Q: The binder, an antibody Fv, covers a mostly helical surface and adjoining loops of bacterial 2-amino-4-hydroxy-6-hydroxymethyldihydropteridine pyrophosphokinase.

Target: MNKLVISIGSNSKDREWQVENCIKWLKSKLSGVSHSEIYNSAASNGKDPDYLNVVMKAKCRENFDEINKKLKDYESVCGRTPLSKQTGEIPMDLDIIIWNGEIVRERDFNQEYFQTGWQQLEK

Starting binder: VH: EVQLVESGGGLIQPGGSLRLSCSASEFIYGISARTWVRQAPGKGLEWVSIIRTSGRPNYADSVKGRFSISRDDSRNTLYLQMNSLRAEDTAVYYCARMELLTYVTDDDDEKEIWGQGTMVTVSS VL: QSALTQPPSASGSPGQSVTISCTGTRSDVVFFDLVSWYQQHPGKAPKLIISEGSKRPSGVPARFSGSKSGNRASLTVSGLQTEDEADYYCSSPDFSSKMEVFGTGTKVTVL

Computed backbone of the complex, before any changes:
Amino acid sequence: MNKLVISIGSNSKDREWQVENCIKWLKSKLSGVSHSEIYNSAASNGKDPDYLNVVMKAKCRENFDEINKKLKDYESVCGRTPLSKQTGEIPMDLDIIIWNGEIVRERDFNQEYFQTGWQQLEK
Amino acid sequence: EVQLVESGGGLIQPGGSLRLSCSASEFIYGISARTWVRQAPGKGLEWVSIIRTSGRPNYADSVKGRFSISRDDSRNTLYLQMNSLRAEDTAVYYCARMELLTYVTDDDDEKEIWGQGTMVTVSS
Amino acid sequence: QSALTQPPSASGSPGQSVTISCTGTRSDVVFFDLVSWYQQHPGKAPKLIISEGSKRPSGVPARFSGSKSGNRASLTVSGLQTEDEADYYCSSPDFSSKMEVFGTGTKVTVL
Repeated sequence: MNKLVISIGSNSKDREWQVENCIKWLKSKLSGVSHSEIYNSAASNGKDPDYLNVVMKAKCRENFDEINKKLKDYESVCGRTPLSKQTGEIPMDLDIIIWNGEIVRERDFNQEYFQTGWQQLEK
Repeated sequence: EVQLVESGGGLIQPGGSLRLSCSASEFIYGISARTWVRQAPGKGLEWVSIIRTSGRPNYADSVKGRFSISRDDSRNTLYLQMNSLRAEDTAVYYCARMELLTYVTDDDDEKEIWGQGTMVTVSS
Repeated sequence: QSALTQPPSASGSPGQSVTISCTGTRSDVVFFDLVSWYQQHPGKAPKLIISEGSKRPSGVPARFSGSKSGNRASLTVSGLQTEDEADYYCSSPDFSSKMEVFGTGTKVTVL
């Protein structure tokens, strides 16, 4: 079993709906799931709407590329397009931050929007 | 044990307004989604509206712009303001409370509490 | 129109199994991994019996099971009992409308 830590975020008008469905979906696809509270964070550019964020620990049988592809496919189901970054409205942002104990997205790992949730899980 | 009771249904002419209430028998704690679902006589179920802890609502396209969901936590009450009513809005209206996922790992306790419904009839 | 289509009826004898389908026109809009199933007896509010595709809430008998394949979700009631006679609805988030949608409903008759 592979271990992963996922950062979940949304700043769309329906962001609660998006985050709640995403958590339910991840629980249906992953095992050993635990996650942080849903919390707010400011967008990094100070102009875009605030995010709702969750950090999730889980396990999966897939390798990194397989599970990462599933996460990116789910982002597309949520309505994310290449234009999302131009409009500043991200319906779903799903990233693997830690994979089998190794940090694979160091910049994201160091950000407050990740650390707030990670600290709730890291006991 | 929490019970939900809907009220405010009745007969109204097209174009009229009604306000439905959904009262809880006990204080409803924090993290939940509160919803309205309707069922026309002899027909299936339809999600009408949802409001979450943040206060941000969602609506079915069929009611968007005419219906407004709100809550008053001090009175343990959920409301549905229905304006510009049409014959197609005739239905039993249920309120329901859905427990949202928490930051803790317990995923086998999805609890939904439903009221008994209140009838809205829109007819000339 | 966001439709989850169900057969209007299904039937079985006590002890048999009944399977109800829930089919959408677009799997990328209606998300079948998150299908819920509701049971509704006449004159009563709906009751959640399956969530997240296959999860049974506490108190729901094990004879109720949910599954999913492609753009189809299924509810199976095994060991059919007379109290299982009811209407059954699937429900799923619809990412186009940003709202949940119900299926058309299936009346299950126990013969």

What holds them together?

A: All structures and binding effects here are predicted by computer, not measured in a laboratory. The light chain (LC) covers the target helix bearing W17, N21 and W25, while the heavy chain (HC) meets E16, E20 and a loop at E37. Numbering is sequential along each chain, and residues without HC or LC are the target's. Each mutant builds on the incumbent, the best design so far.

Q: HC Y103, in CDR-H3, rests against E37. Is binding better after HC Y103A, or not?

A: Not better; predicted unchanged. Alanine only grazes H35, so the ring seems dispensable.

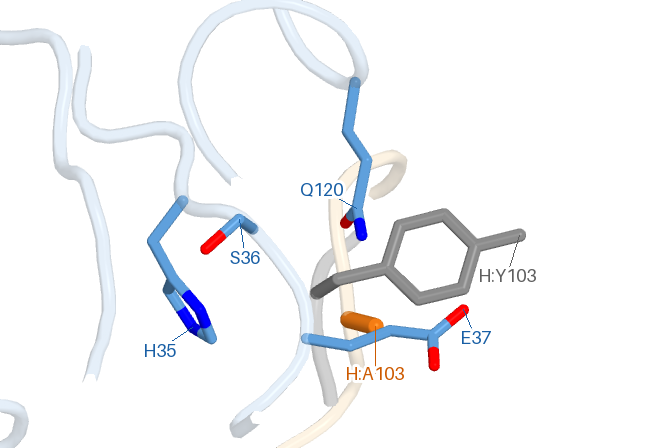
HC Y103A near H35 and E37, with the old side chain gray, the new one orange and target residues blue. Each close-up shows one of several predicted models, with close polar atoms joined by dashes; the text goes by what most predictions agree on, which may be fewer bonds.

Q: HC T102 brushes H35. What is the expected outcome of HC T102K?

A: Probably unchanged binding. Lysine also just brushes H35 and finds no salt bridge.

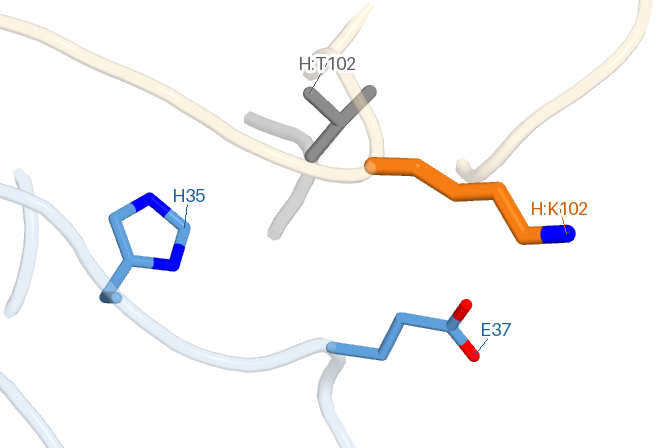
HC T102K near H35 and E37.

Q: HC L100 lies against E20. With HC L100V, would binding suffer?

A: No, it is expected to hold steady. Valine touches K24 instead, apparently an even trade.

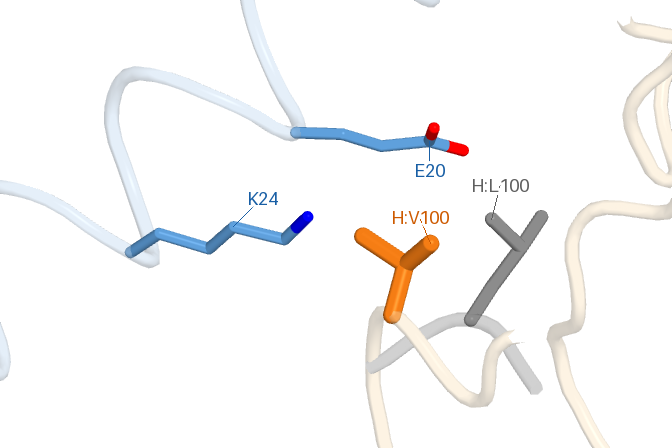
HC L100V near E20 and K24.

Q: LC D33 bonds to W25 and K29, LC L34 touches N21, K24 and W25, LC P93 meets W17 and N21, and LC D28 has no steady contact. Would LC D28N, D33G, L34H and P93Y together be a step backward?

A: Yes, predicted binding worsens greatly. No reliable pose emerges. Losing the aspartate's bonds or crowding the helix with rings could each be responsible.

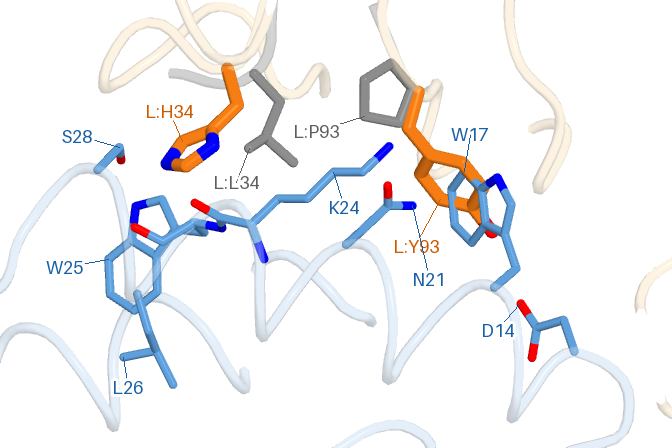
LC L34H and P93Y near W17, N21 and W25, overlaid on the earlier pose.

Q: LC K98 forms a salt bridge with D14, while HC L100, T102 and Y103 touch E20, H35 and E37 respectively. Rate HC L100F, T102V and Y103I with LC K98D as positive, negative or null for affinity.

A: Strongly negative, most likely. The model cannot place the binder confidently. An aspartate facing D14 should repel it, though the other edits may contribute.

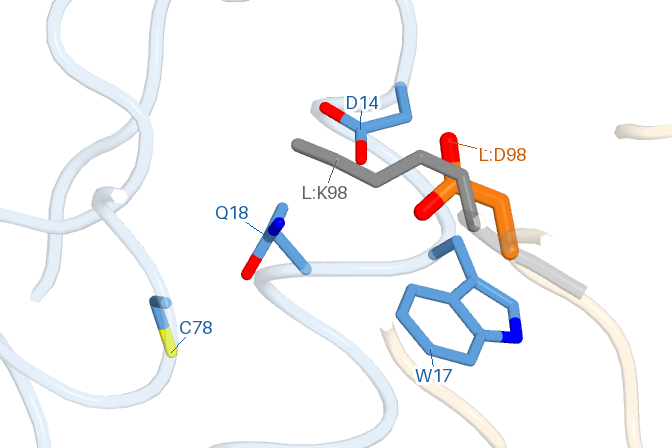
LC K98D near D14 and W17.

Q: LC M99 skims W17, beside the LC K98 bridge to D14. Do LC K98R and M99L, with HC T102N and Y103R by H35 and E37, improve complementarity?

A: No, computed binding is about the same. LC R98 keeps the bridge and adds W17 contact, while HC R103 rests on E37. Keeping the positive charge plausibly preserves the fit.

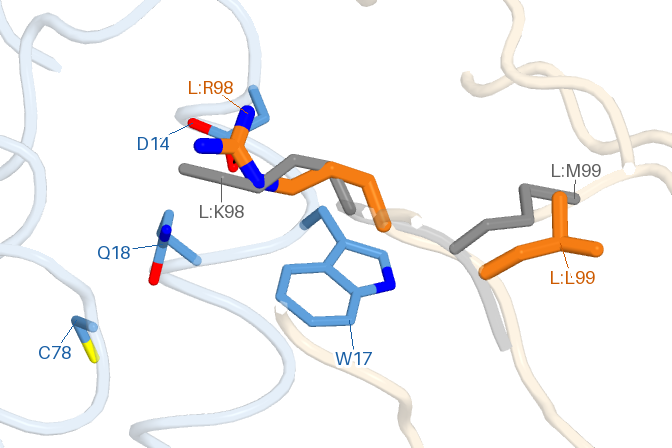
LC K98R and M99L near D14 and W17.

Q: HC R52 touches E16 and W17 and pairs with E20, HC Y103 meets E37, HC E99 lacks steady contact, and LC L34 covers N21, K24 and W25. Is binding better after HC R52H, E99P and Y103A with LC L34I?

A: Better, yes, by prediction, and this becomes the incumbent. HC H52 hydrogen-bonds to E20, HC A103 makes a backbone bond with H35, and LC I34 keeps leucine's partners. HC P99 makes no steady contact but may stiffen CDR-H3. The alanine alone was neutral, and no single edit can be credited.

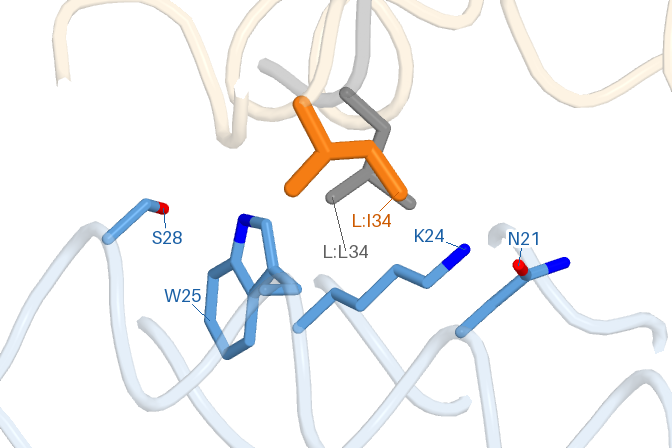
LC L34I near N21, K24 and W25.

Q: HC S54 hydrogen-bonds to E16, HC T102 grazes H35, LC F95 contacts W17 and C78, and LC K98 meets D14 and W17. What should come of HC S54G and T102H with LC F95Y and K98N?

A: Probably much diminished binding. There is no dependable pose. Removing both a hydrogen-bonding hydroxyl and a salt-bridging charge is a possible cause.

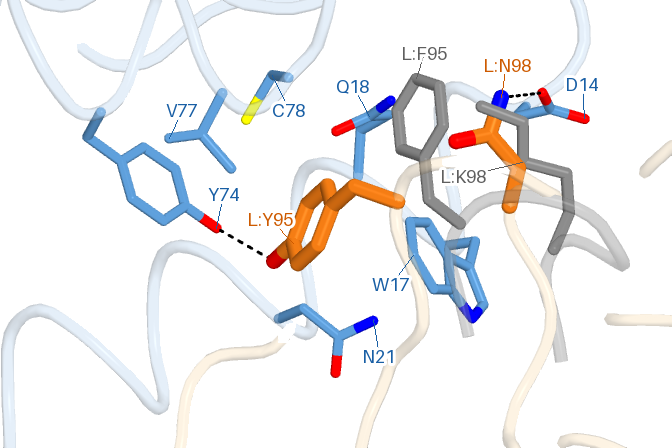
LC F95Y and K98N near D14, W17 and C78.

Q: HC I31, in CDR-H1, has no steady target contact. If HC I31K were made, would binding suffer?

A: No, modelled binding improves, and the edit is kept. Lysine makes no steady contact either, so contacts don't explain the gain.

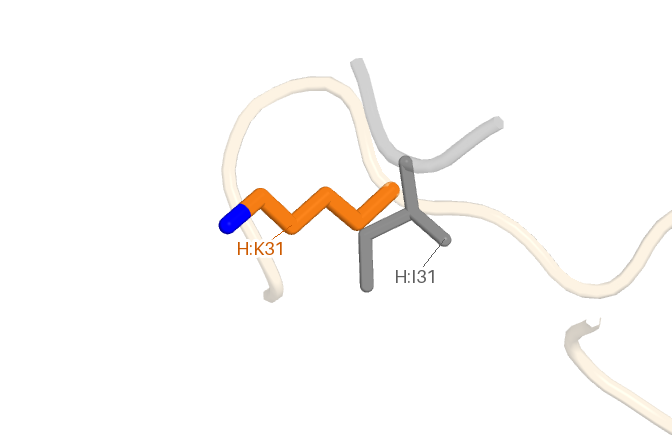
HC I31K, with no target residue close enough to draw.

Q: HC S54 bonds to E16, LC I34 covers N21, K24 and W25, LC D94 skims W17, and HC V104 has no regular partner. Would HC S54T and V104Y with LC I34M and D94L be a step backward?

A: Yes, a large one in the prediction. HC Y104 gains backbone bonds to S34 and H35 and touches Q120. However, LC M34 loses K24, LC V30 leaves Y74 and V77, and LC F31 leaves W17. The looser LC grip may outweigh the gains.

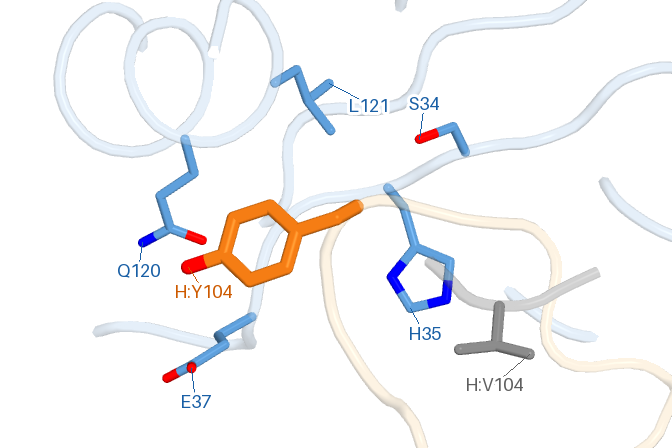
HC V104Y near S34, H35 and Q120, with the old binder overlaid on the new pose.

Q: HC V104 still lacks steady contact. How does HC V104G rate for affinity?

A: Null, most likely. HC G104 and D106 make backbone bonds with H35 and V33, but glycine's flexibility may offset them.

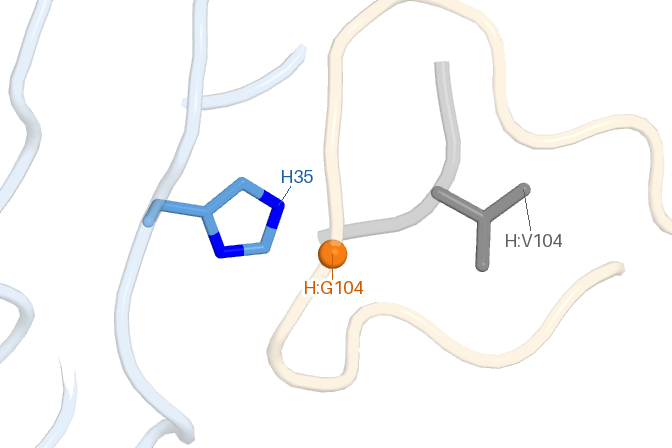
HC V104G near H35.

Q: LC D33, in CDR-L1, hydrogen-bonds to W25 and forms a salt bridge with K29. Does LC D33E improve complementarity?

A: No, predicted binding is far worse. The bridge survives, but the W25 bond goes, as does LC F31's contact with W17. One extra methylene seems to misplace the carboxylate, so charge alone is not enough.

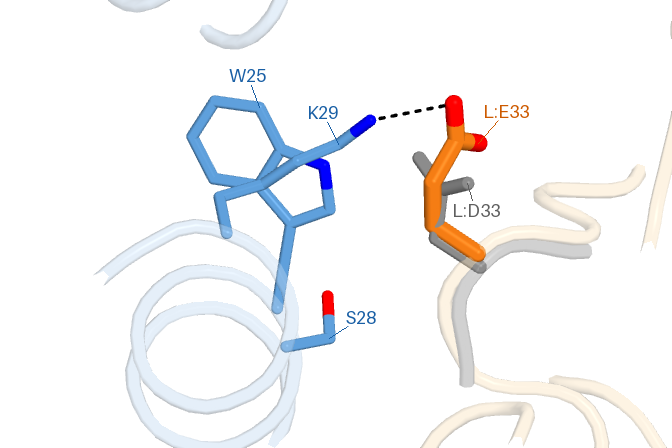
LC D33E near W25 and K29.

Q: HC A103 now just brushes H35, and HC R34 has no steady contact. Is binding better after HC R34M and A103L?

A: Better, the model says, making this the incumbent. HC L103 reaches Q120, HC L101 gains I38, and HC V104 and D106 form backbone bonds with H35 and V33. Leucine may help seat the loop, though HC M34, still without steady contact, could act indirectly.

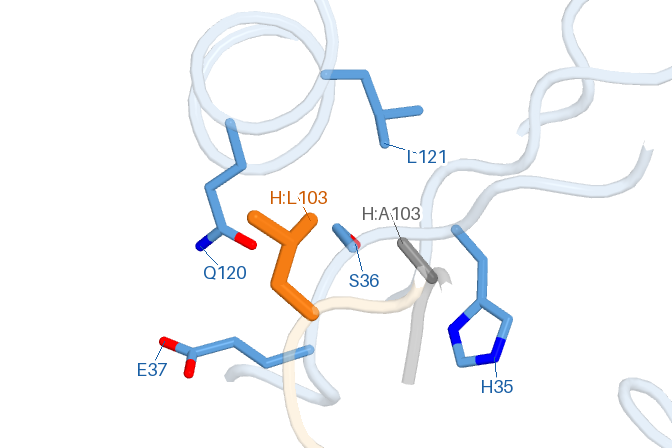
HC A103L near H35 and Q120, with the old binder overlaid on the new pose.

Q: HC S54 bonds to E16, HC T105 grazes V33 and S34, LC D28 now touches V77, and LC F31 rests on W17. What is expected of HC S54T and T105S with LC D28L and F31R?

A: Probably diminished binding. HC T54 keeps the E16 bond, but LC L28 loses V77, LC R31 trades W17 for Y74, and the backbone bonds to V33 and H35 vanish. Those losses may explain it.

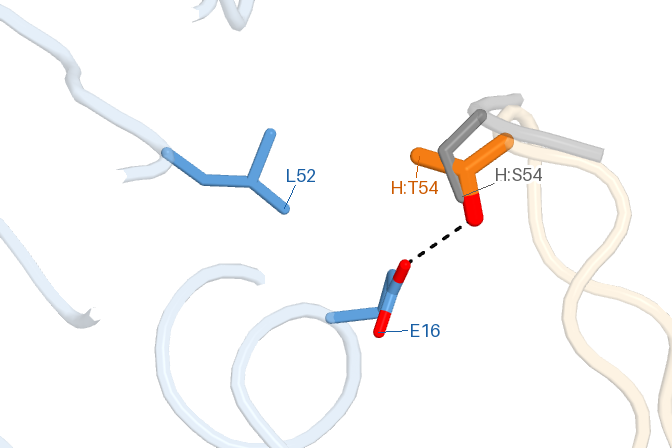
HC S54T near E16 and L52.

Q: LC D28 lies against V77. Would binding suffer with LC D28N alone?

A: No, it is predicted to hold steady. The V77 contact and HC D106's bond to V33 both go, suggesting neither is essential.

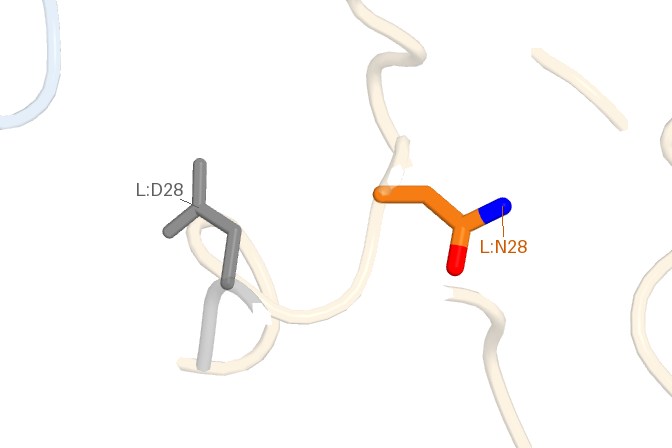
LC D28N, with the old binder overlaid on the new pose and no target residue close enough to draw.

Q: HC L101 touches E20 and I38, HC L103 meets Q120, LC D28 meets V77, and LC F95 contacts W17 and C78. Would HC L101F and L103F with LC D28R and F95V be a step backward?

A: Yes, computed binding worsens sharply. HC F101 swaps I38 for I23 and K24, HC F103 loses Q120, and LC V95 keeps its partners with a smaller side chain. The new rings may unseat CDR-H3, or valine may cover too little.

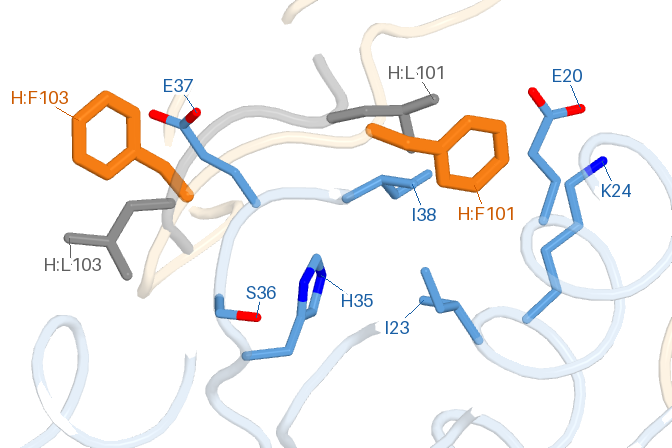
HC L101F and L103F near E20, I23, H35 and I38.

Q: LC V30 touches W25, Y74 and V77, LC K55 bonds to K27's backbone, and LC P93 and F95 sit against W17. Rate LC V30L, K55D, P93I and F95M for affinity.

A: Strongly negative, most likely. No convincing pose is found. Aspartate cannot donate lysine's hydrogen bond, and the packing around W17 may be disturbed.

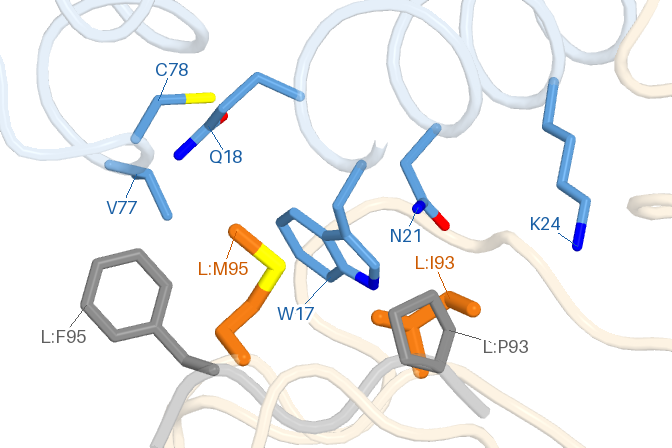
LC F95M and P93I near W17, N21 and C78.

Q: Which design comes out best?

A: The one carrying HC I31K, R34M, R52H, E99P and Y103L with LC L34I. It is predicted to bind far better than the start.

Final binder: VH: EVQLVESGGGLIQPGGSLRLSCSASEFIYGKSAMTWVRQAPGKGLEWVSIIHTSGRPNYADSVKGRFSISRDDSRNTLYLQMNSLRAEDTAVYYCARMPLLTLVTDDDDEKEIWGQGTMVTVSS VL: QSALTQPPSASGSPGQSVTISCTGTRSDVVFFDIVSWYQQHPGKAPKLIISEGSKRPSGVPARFSGSKSGNRASLTVSGLQTEDEADYYCSSPDFSSKMEVFGTGTKVTVL

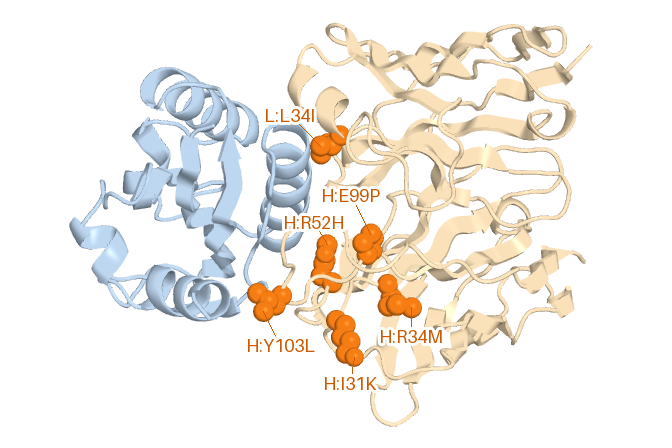
The whole final complex, with the target pale blue, the binder pale orange and changed side chains as orange spheres.

Q: What does this target want from a binder?

A: The predictions favor nonpolar cover around W17, N21 and W25 from LC V30, F31, I34, P93 and F95. Flanking it, they favor aspartate at LC 33 for W25 and K29, and a positive side chain at LC 98 for D14. E16 and E20 take hydrogen bonds from HC S54 and H52. In CDR-H3, leucines at HC 101 and 103 accompany backbone pairing with V33 and H35. Lysine is favored at HC 31, for unclear reasons, while HC 102 tolerates some change.

The clearest thing to avoid is lengthening LC D33. Replacing LC P93, LC F95 or HC S54, or removing the positive charge at LC 98, also looks risky, though those edits fare badly only as parts of larger sets.